# Fitting an antibody to a helix and loop of mixed charge

When acidic and basic side chains crowd together on a protein surface, a charge placed to attract one can easily repel its neighbor. The site in this study posed that problem, with charged groups interspersed among alanines and glycines across helices and adjoining loops. It belongs to an aminoacyl-tRNA synthetase class I anticodon-binding domain-containing protein from Actinomycetota.

Target sequence: MVLLGEAPEMLAFLFTAGDAVVIEEDARATLKEGAADVLDAAIGALEPLEDFSAEPIQAALREAIVDGLGVKPRLAFGPLRVAVSGRRISPPLFESMEILGRESSLGRLRALRASL

Starting antibody Fv: VH: DVQLQESGPSLVKPSQTLSLTCSVTGDSISGYSWSWIRKFPGNRLEYMGYVGDDGRTKYNPSLKSRISITRDTSKNQYYLDLNSVTTEDTATYYCANLGLGYWGQGTLVTVSA VL: DIVLTQSPATLSVTPGNSVSLSCRASQSIGKNLHWYQQKSHESPRLLIKYASIRNSGIPSRFRGRGRGTRFRLSINSVETEDFGMYFCQQLRNGPWTFGGGTKLEIK

Folding the sequences together gives this model.
């Protein structure tokens, strides 16, 4: 419901092939030291995840990044938003990953990781 | 810089509860997960469990019925309680934040009659 | 639980030579494996994250590789400061279990 009220360009990444997602320069600039570690933890958690829906995705990422890396929850998912949407600010991350599916989500995380 | 320090008894009798405190300085324990790990006399490490940022816990199944990890954010401390100890629980106990790489110096606890 | 088996239990080496330590997982853990060093009377030190990524400040002579169930830590041209215990740890699922360790000692 909330996604329907947002500008079309904010939703475009959901309909873009993973290799066509462009990381905006201002979004890339927000990536701090440790972004690679966050991306590695996320890839590790999501590859074996059986139920690729929003709540299980969130739980797996929280355990790997917040609990495993010791990253504060409000700071934990920035690099993932950049990877998935190409933008600093995006629709809800975990719901977006569910919509995109496992292959597209992992592909986007891996693409950003490789560029670091 | 973050520092962790274990405190508690160095000797505990069999069947008693081992209780340890980890005091954290340099940052708040809120918003992070905090672990207990132990090293046995043969240099084997065992991950015991953690308490998370929202108070949730996850324990090694081998200890599940005996272990409790709690925290007090107002004191910036977290705790280990291990019930019904035996001589096999003799180990050096460490508190840690594994993701950030912070470990206490460890405290040896001997379980002996 | 995921069991990690490290070998050898003890490895004797003359400083300047190179060594390789093994860690085997009882099931696939992808690249979800860390390597630690622990010297006598010190806390464990994180060396390698996610099988192959050196932690900040770790010398380039430490290298990790592997995926799935088989992992190795290499130390090129061992220095006297490198002697001690080495542990692998899996991060696939909690509890995040450790291997039994390898003692690296002077020959």
């Amino acid at each position: 419901m909330v996604l329907l009220g947002e500008a079309p360009e904010m939703l475009a990444f959901l309909f873009t092939a993973g290799d066509a997602v462009v990381i905006e320069e201002d979004a890339r600039a927000t990536l701090k030291e440790g972004a690679a570690d966050v991306l590695d933890a996320a890839i590790g958690a999501l590859e074996p995840l059986e139920d690729f829906s929003a709540e299980p995705i969130q739980a797996a990422l929280r355990e790997a990044i917040v609990d495993g890396l010791g990253v504060k929850p409000r700071l934990a998912f920035g690099p993932l938003r950049v990877a998935v949407s190409g933008r600093r600010i995006s629709p809800p991350l975990f719901e977006s990953m569910e919509i995109l599916g496992r292959e597209s989500s992992l592909g986007r995380l891996r693409a950003l990781r490789a560029s670091l | 810089d973050v520092q962790l320090q274990e405190s508690g008894p160095s000797l505990v009798k069999p069947s008693q509860t081992l209780s340890l405190t980890c005091s954290v300085t340099g940052d708040s324990i809120s918003g992070y997960s905090w672990s207990w790990i132990r090293k046995f006399p043969g240099n084997r490490l065992e991950y015991m469990g953690y308490v998370g940022d929202d108070g949730r816990t996850k324990y090694n199944p081998s200890l599940k019925s005996r272990i409790s990890i709690t925290r007090d954010t107002s004191k910036n401390q977290y705790y280990l309680d291990l019930n019904s100890v035996t001589t096999e629980d003799t180990a050096t106990y460490y508190c840690a934040n594994l993701g950030l790489g912070y470990w206490g110096q460890g405290t040896l606890v001997t379980v002996s009659a | 639980d995921i069991v990690l088996t490290q070998s050898p239990a003890t490895l004797s080496v003359t400083p300047g030579n190179s060594v390789s330590l093994s860690c085997r997982a009882s099931q696939s853990i992808g690249k979800n494996l860390h390597w630690y060093q622990q010297k006598s009377h010190e806390s464990p030190r994180l060396l390698i994250k996610y099988a192959s990524i050196r932690n900040s400040g770790i010398p380039s002579r430490f290298r990790g590789r592997g995926r799935g169930t088989r992992f190795r830590l290499s130390i090129n041209s061992v220095e006297t400061e490198d002697f001690g215990m080495y542990f692998c740890q899996q991060l696939r699922n909690g509890p995040w279990t450790f291997g039994g360790g390898t003692k690296l000692e002077i020959k």

All structures and binding effects described here were computed, and none was measured at the bench. Numbering runs sequentially along each chain, without an antibody numbering scheme. Antibody residues are marked heavy or light, and all others belong to the target.

A script chose the substitutions, making each variant from the current lead, the best design up to that point. The starting design was the first lead.

## The heavy-chain loops and light CDR-L1

The first variant paired heavy D54G with light N32L, and its predicted affinity was far lower. Heavy Asp54 in CDR-H2 had only grazed Arg62, while light Asn32 in CDR-L1 had rested against Gly44. The variant could not be placed confidently on the target, and neither substitution could be blamed individually.

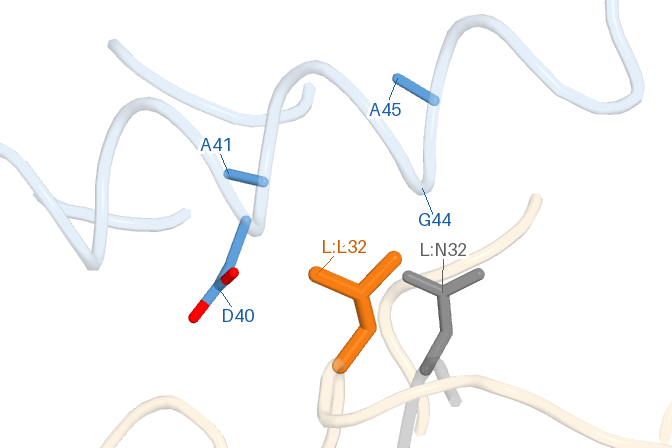
Light N32L beside Asp40, Ala41, Gly44 and Ala45, with the old side chain gray, the new one orange and target residues blue. Throughout, dashed lines are the polar contacts of just the one model drawn; a bond that most other predictions lack is treated as absent in the text.

Heavy R56P also ranked much lower. This CDR-H2 arginine had formed a salt bridge with Asp67, despite lying near the like-charged Arg62. Proline removes the charge and constrains the backbone, and either could explain why no reliable pose emerged.

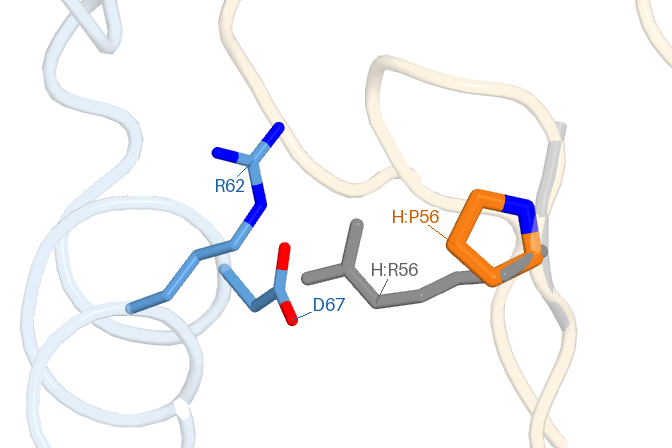
Heavy R56P near Arg62 and Asp67, with the variant laid onto the earlier design's pose.

The predicted effect of heavy G99Q was strongly negative. Heavy Gly99 in CDR-H3 had shared a backbone-to-backbone hydrogen bond with Gly68. So close an approach probably left no room for glutamine, and the variant's position on the target was uncertain.

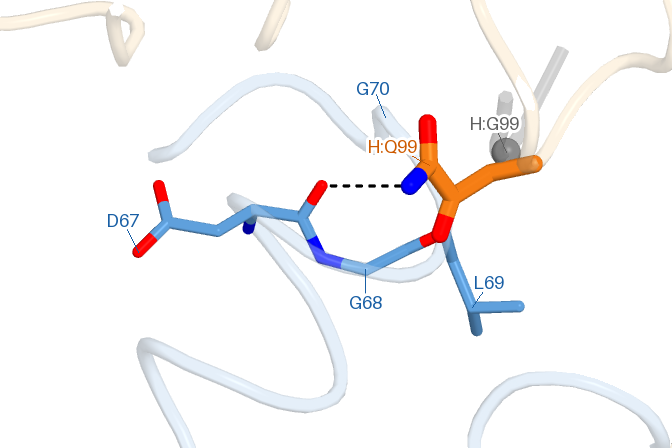
Heavy G99Q beside Asp67, Gly68, Leu69 and Gly70.

Heavy G31D gave a better predicted binder. The glycine in CDR-H1 had merely brushed Val66 and the stretch from Val71 to Pro73. Aspartate lay against Lys72 and formed salt bridges with both Lys72 and Arg74, a natural match for this basic patch. Nearby, heavy Asp54 gained a salt bridge to Arg62, and heavy Arg56 settled against that same residue. This variant became the current lead.

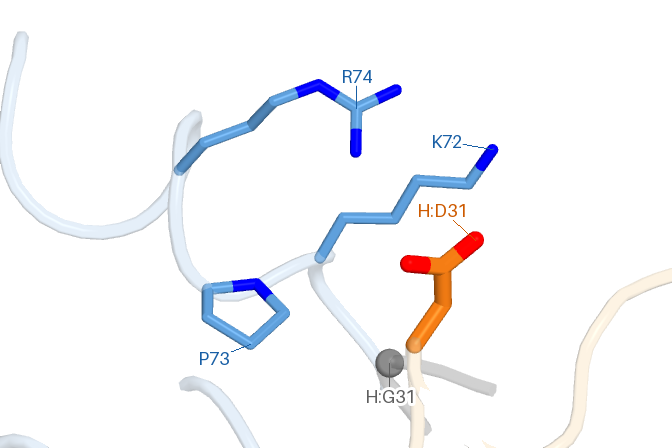
Heavy G31D with Lys72, Pro73 and Arg74.

Combining heavy G99L with light N32S sent the ranking sharply lower. In the lead, heavy Gly99 had skimmed the segment from Asp67 to Gly70, and light Asn32 had just reached Gly44 and Ala45. The variant had no dependable pose. Crowding by leucine was plausible, although this pair could not separate the two effects.

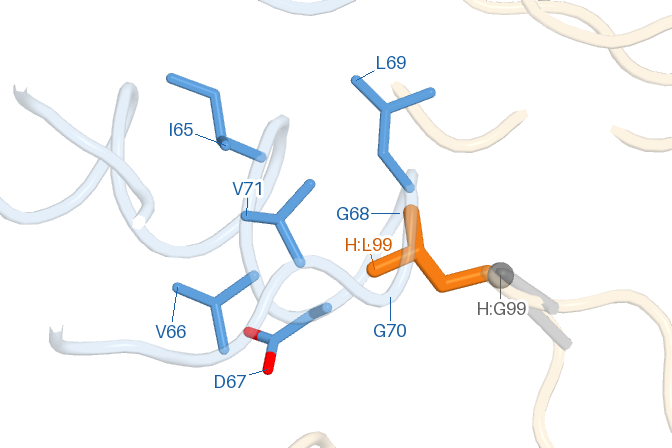
Heavy G99L beside the target from Ile65 to Val71, with the variant laid onto the earlier design's pose.

With heavy D54Y, predicted affinity was lower. Tyrosine gave up the aspartate's salt bridge to Arg62 and found no lasting contact of its own. Light Tyr50 gained a hydrogen bond to the Ala64 backbone, but that apparently did not repay the lost charge pair.

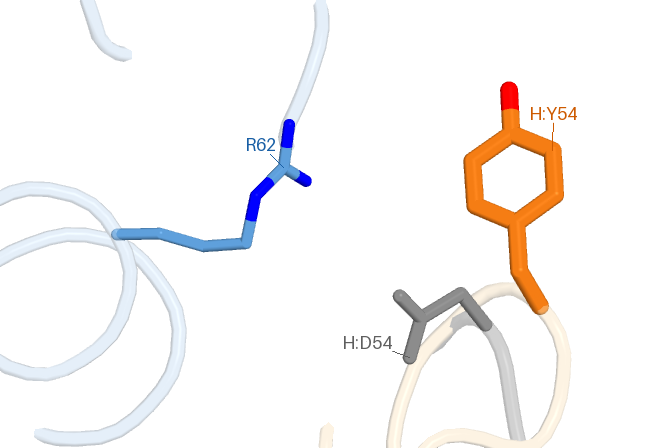
Heavy D54Y near Arg62.

## The light chain along the helices

Light N32R ranked higher. Where asparagine had made only glancing contact with Gly44 and Ala45, the longer arginine reached Glu63 for a salt bridge and lay against Ala64. Light Tyr50 also gained a hydrogen bond to the Ala64 backbone and contact with Gly68. Both reach and positive charge seemed to suit this spot, and light Arg32 joined heavy Asp31 in the current lead.

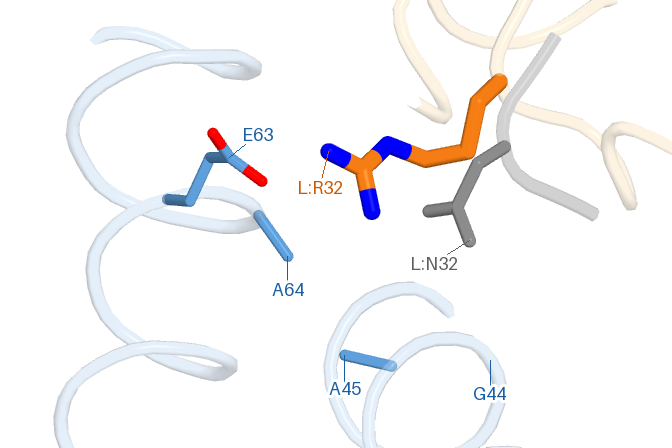
Light N32R with Gly44, Ala45, Glu63 and Ala64.

Light I53Y produced a far poorer predicted binder. The isoleucine in CDR-L2 had sat against Asp37, whereas tyrosine hydrogen-bonded to Asp40. Meanwhile, light His34 and light Lys49 lost their hydrogen bonds to the backbones of Gly68 and Leu69, respectively, and light Tyr50 came off Gly68. The larger ring may have won its new bond by displacing its neighbors.

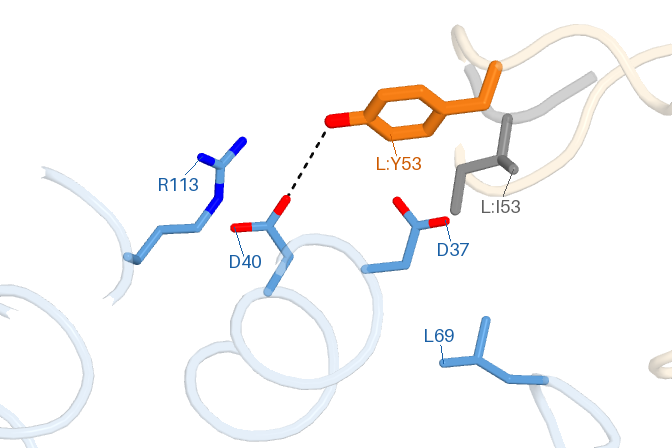
Light I53Y among Asp37, Asp40, Leu69 and Arg113.

Heavy D27A together with light K49F had a large negative predicted effect. Heavy Asp27 in CDR-H1 had formed a salt bridge with Lys72. Light Lys49, a framework residue, had leaned on Leu69 and hydrogen-bonded to its backbone. Neither replacement side chain could make those polar contacts, and no trustworthy pose remained to show which loss mattered more.

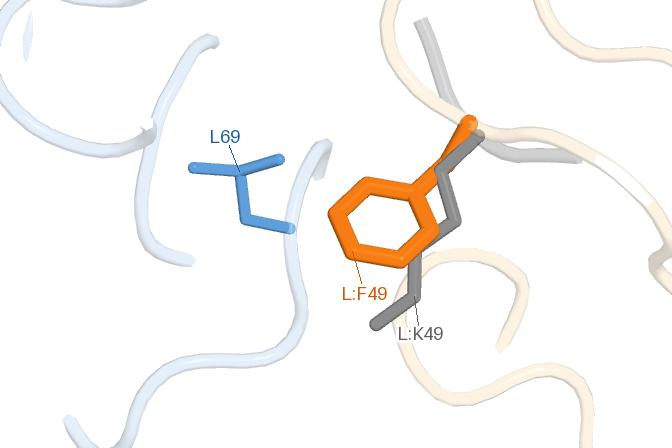
Light K49F beside Leu69.

Predicted affinity was much lower after light R32G. Glycine lost both the Glu63 salt bridge and the contact with Ala64, and held on to nothing else. That reinforced the case for a long, basic side chain here.

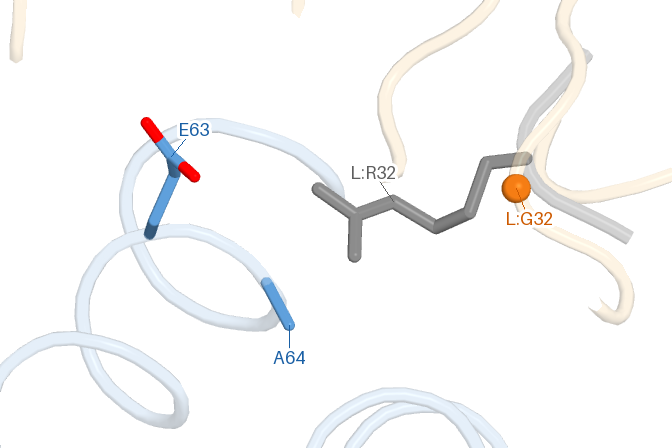
Light R32G near Glu63 and Ala64.

## The heavy chain from Arg62 to Arg74

Heavy G99H ranked far lower. Like glutamine before it, histidine left the complex without a confident pose. The glycine's faint contacts with Asp67 through Gly70 suggested that its value lay in taking up so little space.

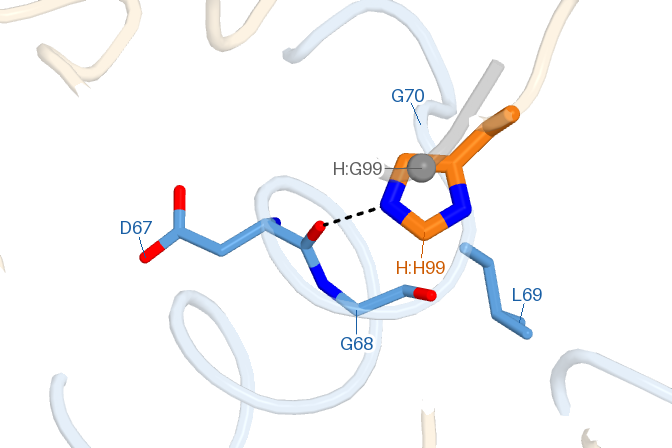
Heavy G99H beside Asp67, Gly68, Leu69 and Gly70.

Heavy D53Y made a much poorer predicted binder. This CDR-H2 aspartate had paired with Arg62 and touched Pro73, while sitting close to the like-charged Asp67. Tyrosine spread across Val66, Val71, Lys72 and Pro73, but the whole antibody shifted. Heavy Asp31 and heavy Tyr32 found new contacts, yet the salt bridge from heavy Asp27 to Lys72 and the hydrogen bond from heavy Ser33 to Asp67 disappeared. The extra packing appeared to come at the expense of the polar network.

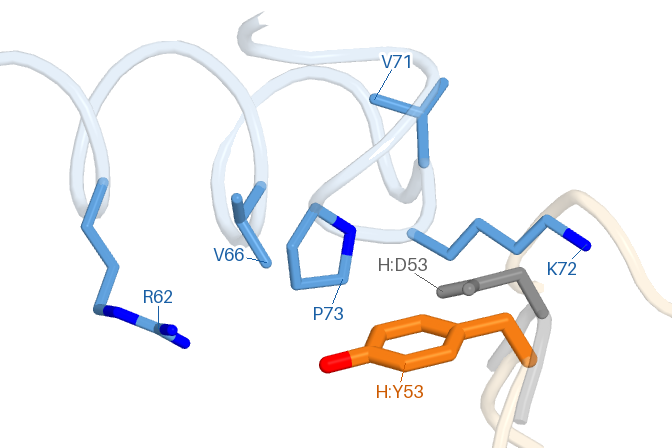
Heavy D53Y with Arg62, Val66, Val71, Lys72 and Pro73, with the old binder laid onto the new pose.

The predicted effect of heavy I31D's reverse, heavy D31I, was negative. Isoleucine still lay against Lys72 but could not keep the aspartate's salt bridge to it. Because the packing survived, the comparison pointed to charge as the useful feature at this position.

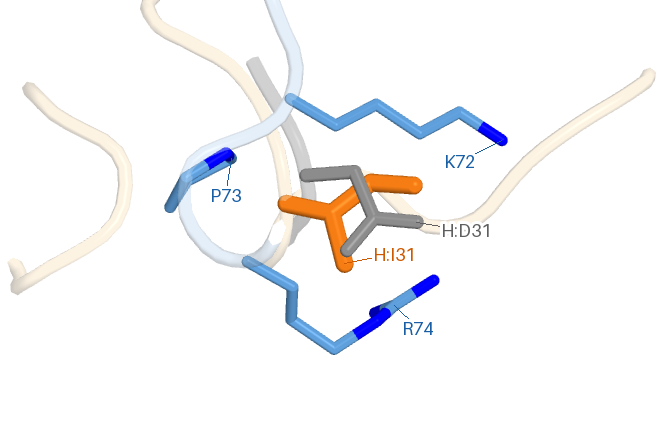
Heavy D31I with Lys72, Pro73 and Arg74.

On its own, heavy G99L gave far lower predicted affinity. Replacing the glycine alongside Asp67 through Gly70 again left the pose unresolved, this time without help from light N32S. Amide, aromatic and aliphatic side chains had all behaved alike, which implicated size more than polarity.

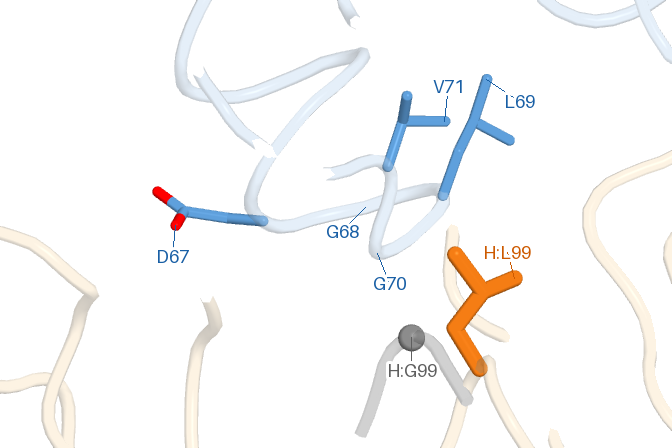
Heavy G99L beside the target from Asp67 to Val71.

## CDR-L2, CDR-L3 and the neighboring heavy loops

Light I53R ranked lower. Arginine turned the isoleucine's simple contact with Asp37 into a salt bridge, and a little packing appeared elsewhere. However, the bridges from heavy Asp27 to Lys72 and from light Arg32 to Glu63 were lost, as was the hydrogen bond from light His34 to Gly68. As with tyrosine, a larger side chain seemed to gain locally while unsettling the wider fit.

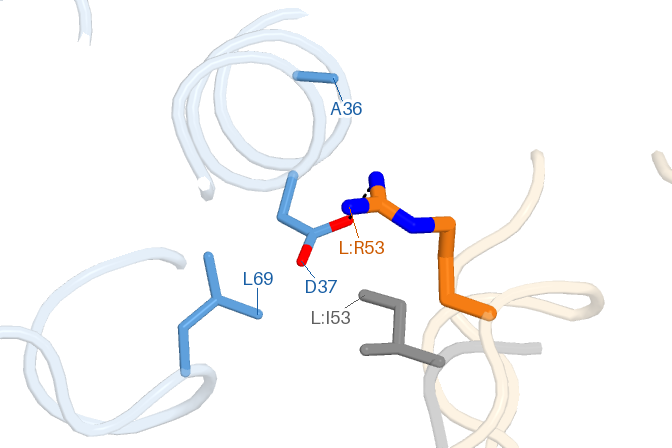
Light I53R near Ala36, Asp37 and Leu69.

Light W96Y left predicted affinity about the same, and the lead kept its tryptophan. That CDR-L3 residue had rested on Glu63, which the smaller tyrosine hardly reached. Heavy Tyr50 also lost its contacts with Asp67, and light Arg32 its bridge to Glu63. The contacts did not explain why these losses cost so little.

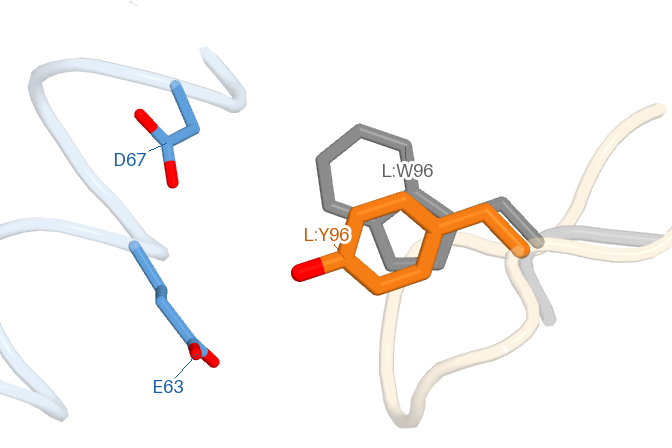
Light W96Y near Glu63 and Asp67.

Heavy T57I combined with heavy L100T had a positive predicted effect, and both were carried forward. Position 57 in CDR-H2 made no stable target contact as either threonine or isoleucine. In CDR-H3, heavy Thr100 sat against Gly70 as the leucine had. The contacts offered no clear reason for the gain, and neither substitution could claim it alone.

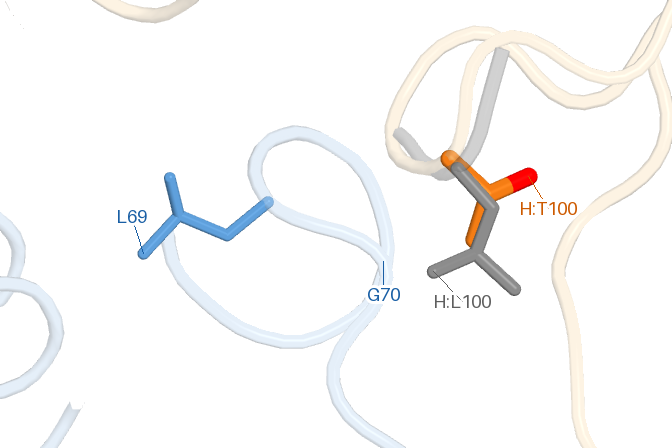
Heavy L100T beside Leu69 and Gly70.

## The interface as a whole

The best design carried heavy G31D, T57I and L100T together with light N32R. It ranked far higher than the starting antibody, and its interface was predicted with confidence.

Final sequence: VH: DVQLQESGPSLVKPSQTLSLTCSVTGDSISDYSWSWIRKFPGNRLEYMGYVGDDGRIKYNPSLKSRISITRDTSKNQYYLDLNSVTTEDTATYYCANLGTGYWGQGTLVTVSA VL: DIVLTQSPATLSVTPGNSVSLSCRASQSIGKRLHWYQQKSHESPRLLIKYASIRNSGIPSRFRGRGRGTRFRLSINSVETEDFGMYFCQQLRNGPWTFGGGTKLEIK

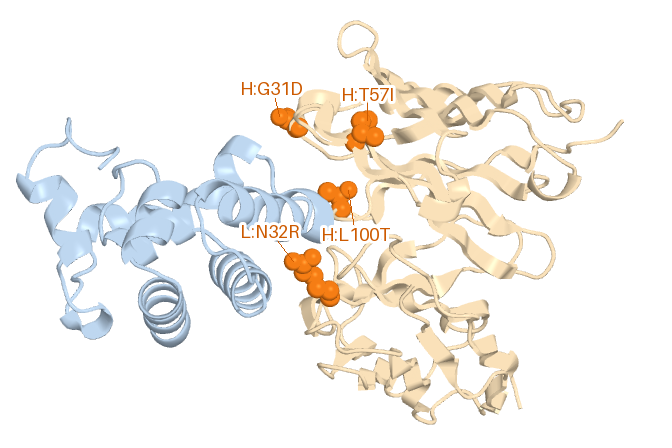
The final complex, with the target pale blue, the antibody pale orange and side chains that differ from the start shown as orange spheres.

The predictions favored matching charges patch by patch. Acidic side chains suited heavy 31, facing Lys72 and Arg74, and heavy 53 and 54, facing Arg62, while heavy Asp27 added a further bridge to Lys72. Long basic side chains suited the target's acids, with heavy Arg56 meeting Asp67, and light Arg32 and heavy Lys58 meeting Glu63. Heavy Ser33 and heavy Tyr50 also hydrogen-bonded to Asp67, though neither they nor heavy Lys58 were varied.

Around Gly68, the models favored a close approach to the target's backbone. That meant glycine at heavy 99, with light His34, Lys49 and Tyr50 supplying hydrogen bonds to Gly68, Leu69 and Ala64, respectively. Compact isoleucine was preferred at light 53, and either aromatic tried was tolerated at light 96.

The predictions argued against bulk at heavy 99, proline at heavy 56, glycine at light 32, and trading the heavy-chain aspartates for hydrophobic or aromatic side chains. They also disfavored larger residues at light 53, where one new polar contact came with the loss of several established ones.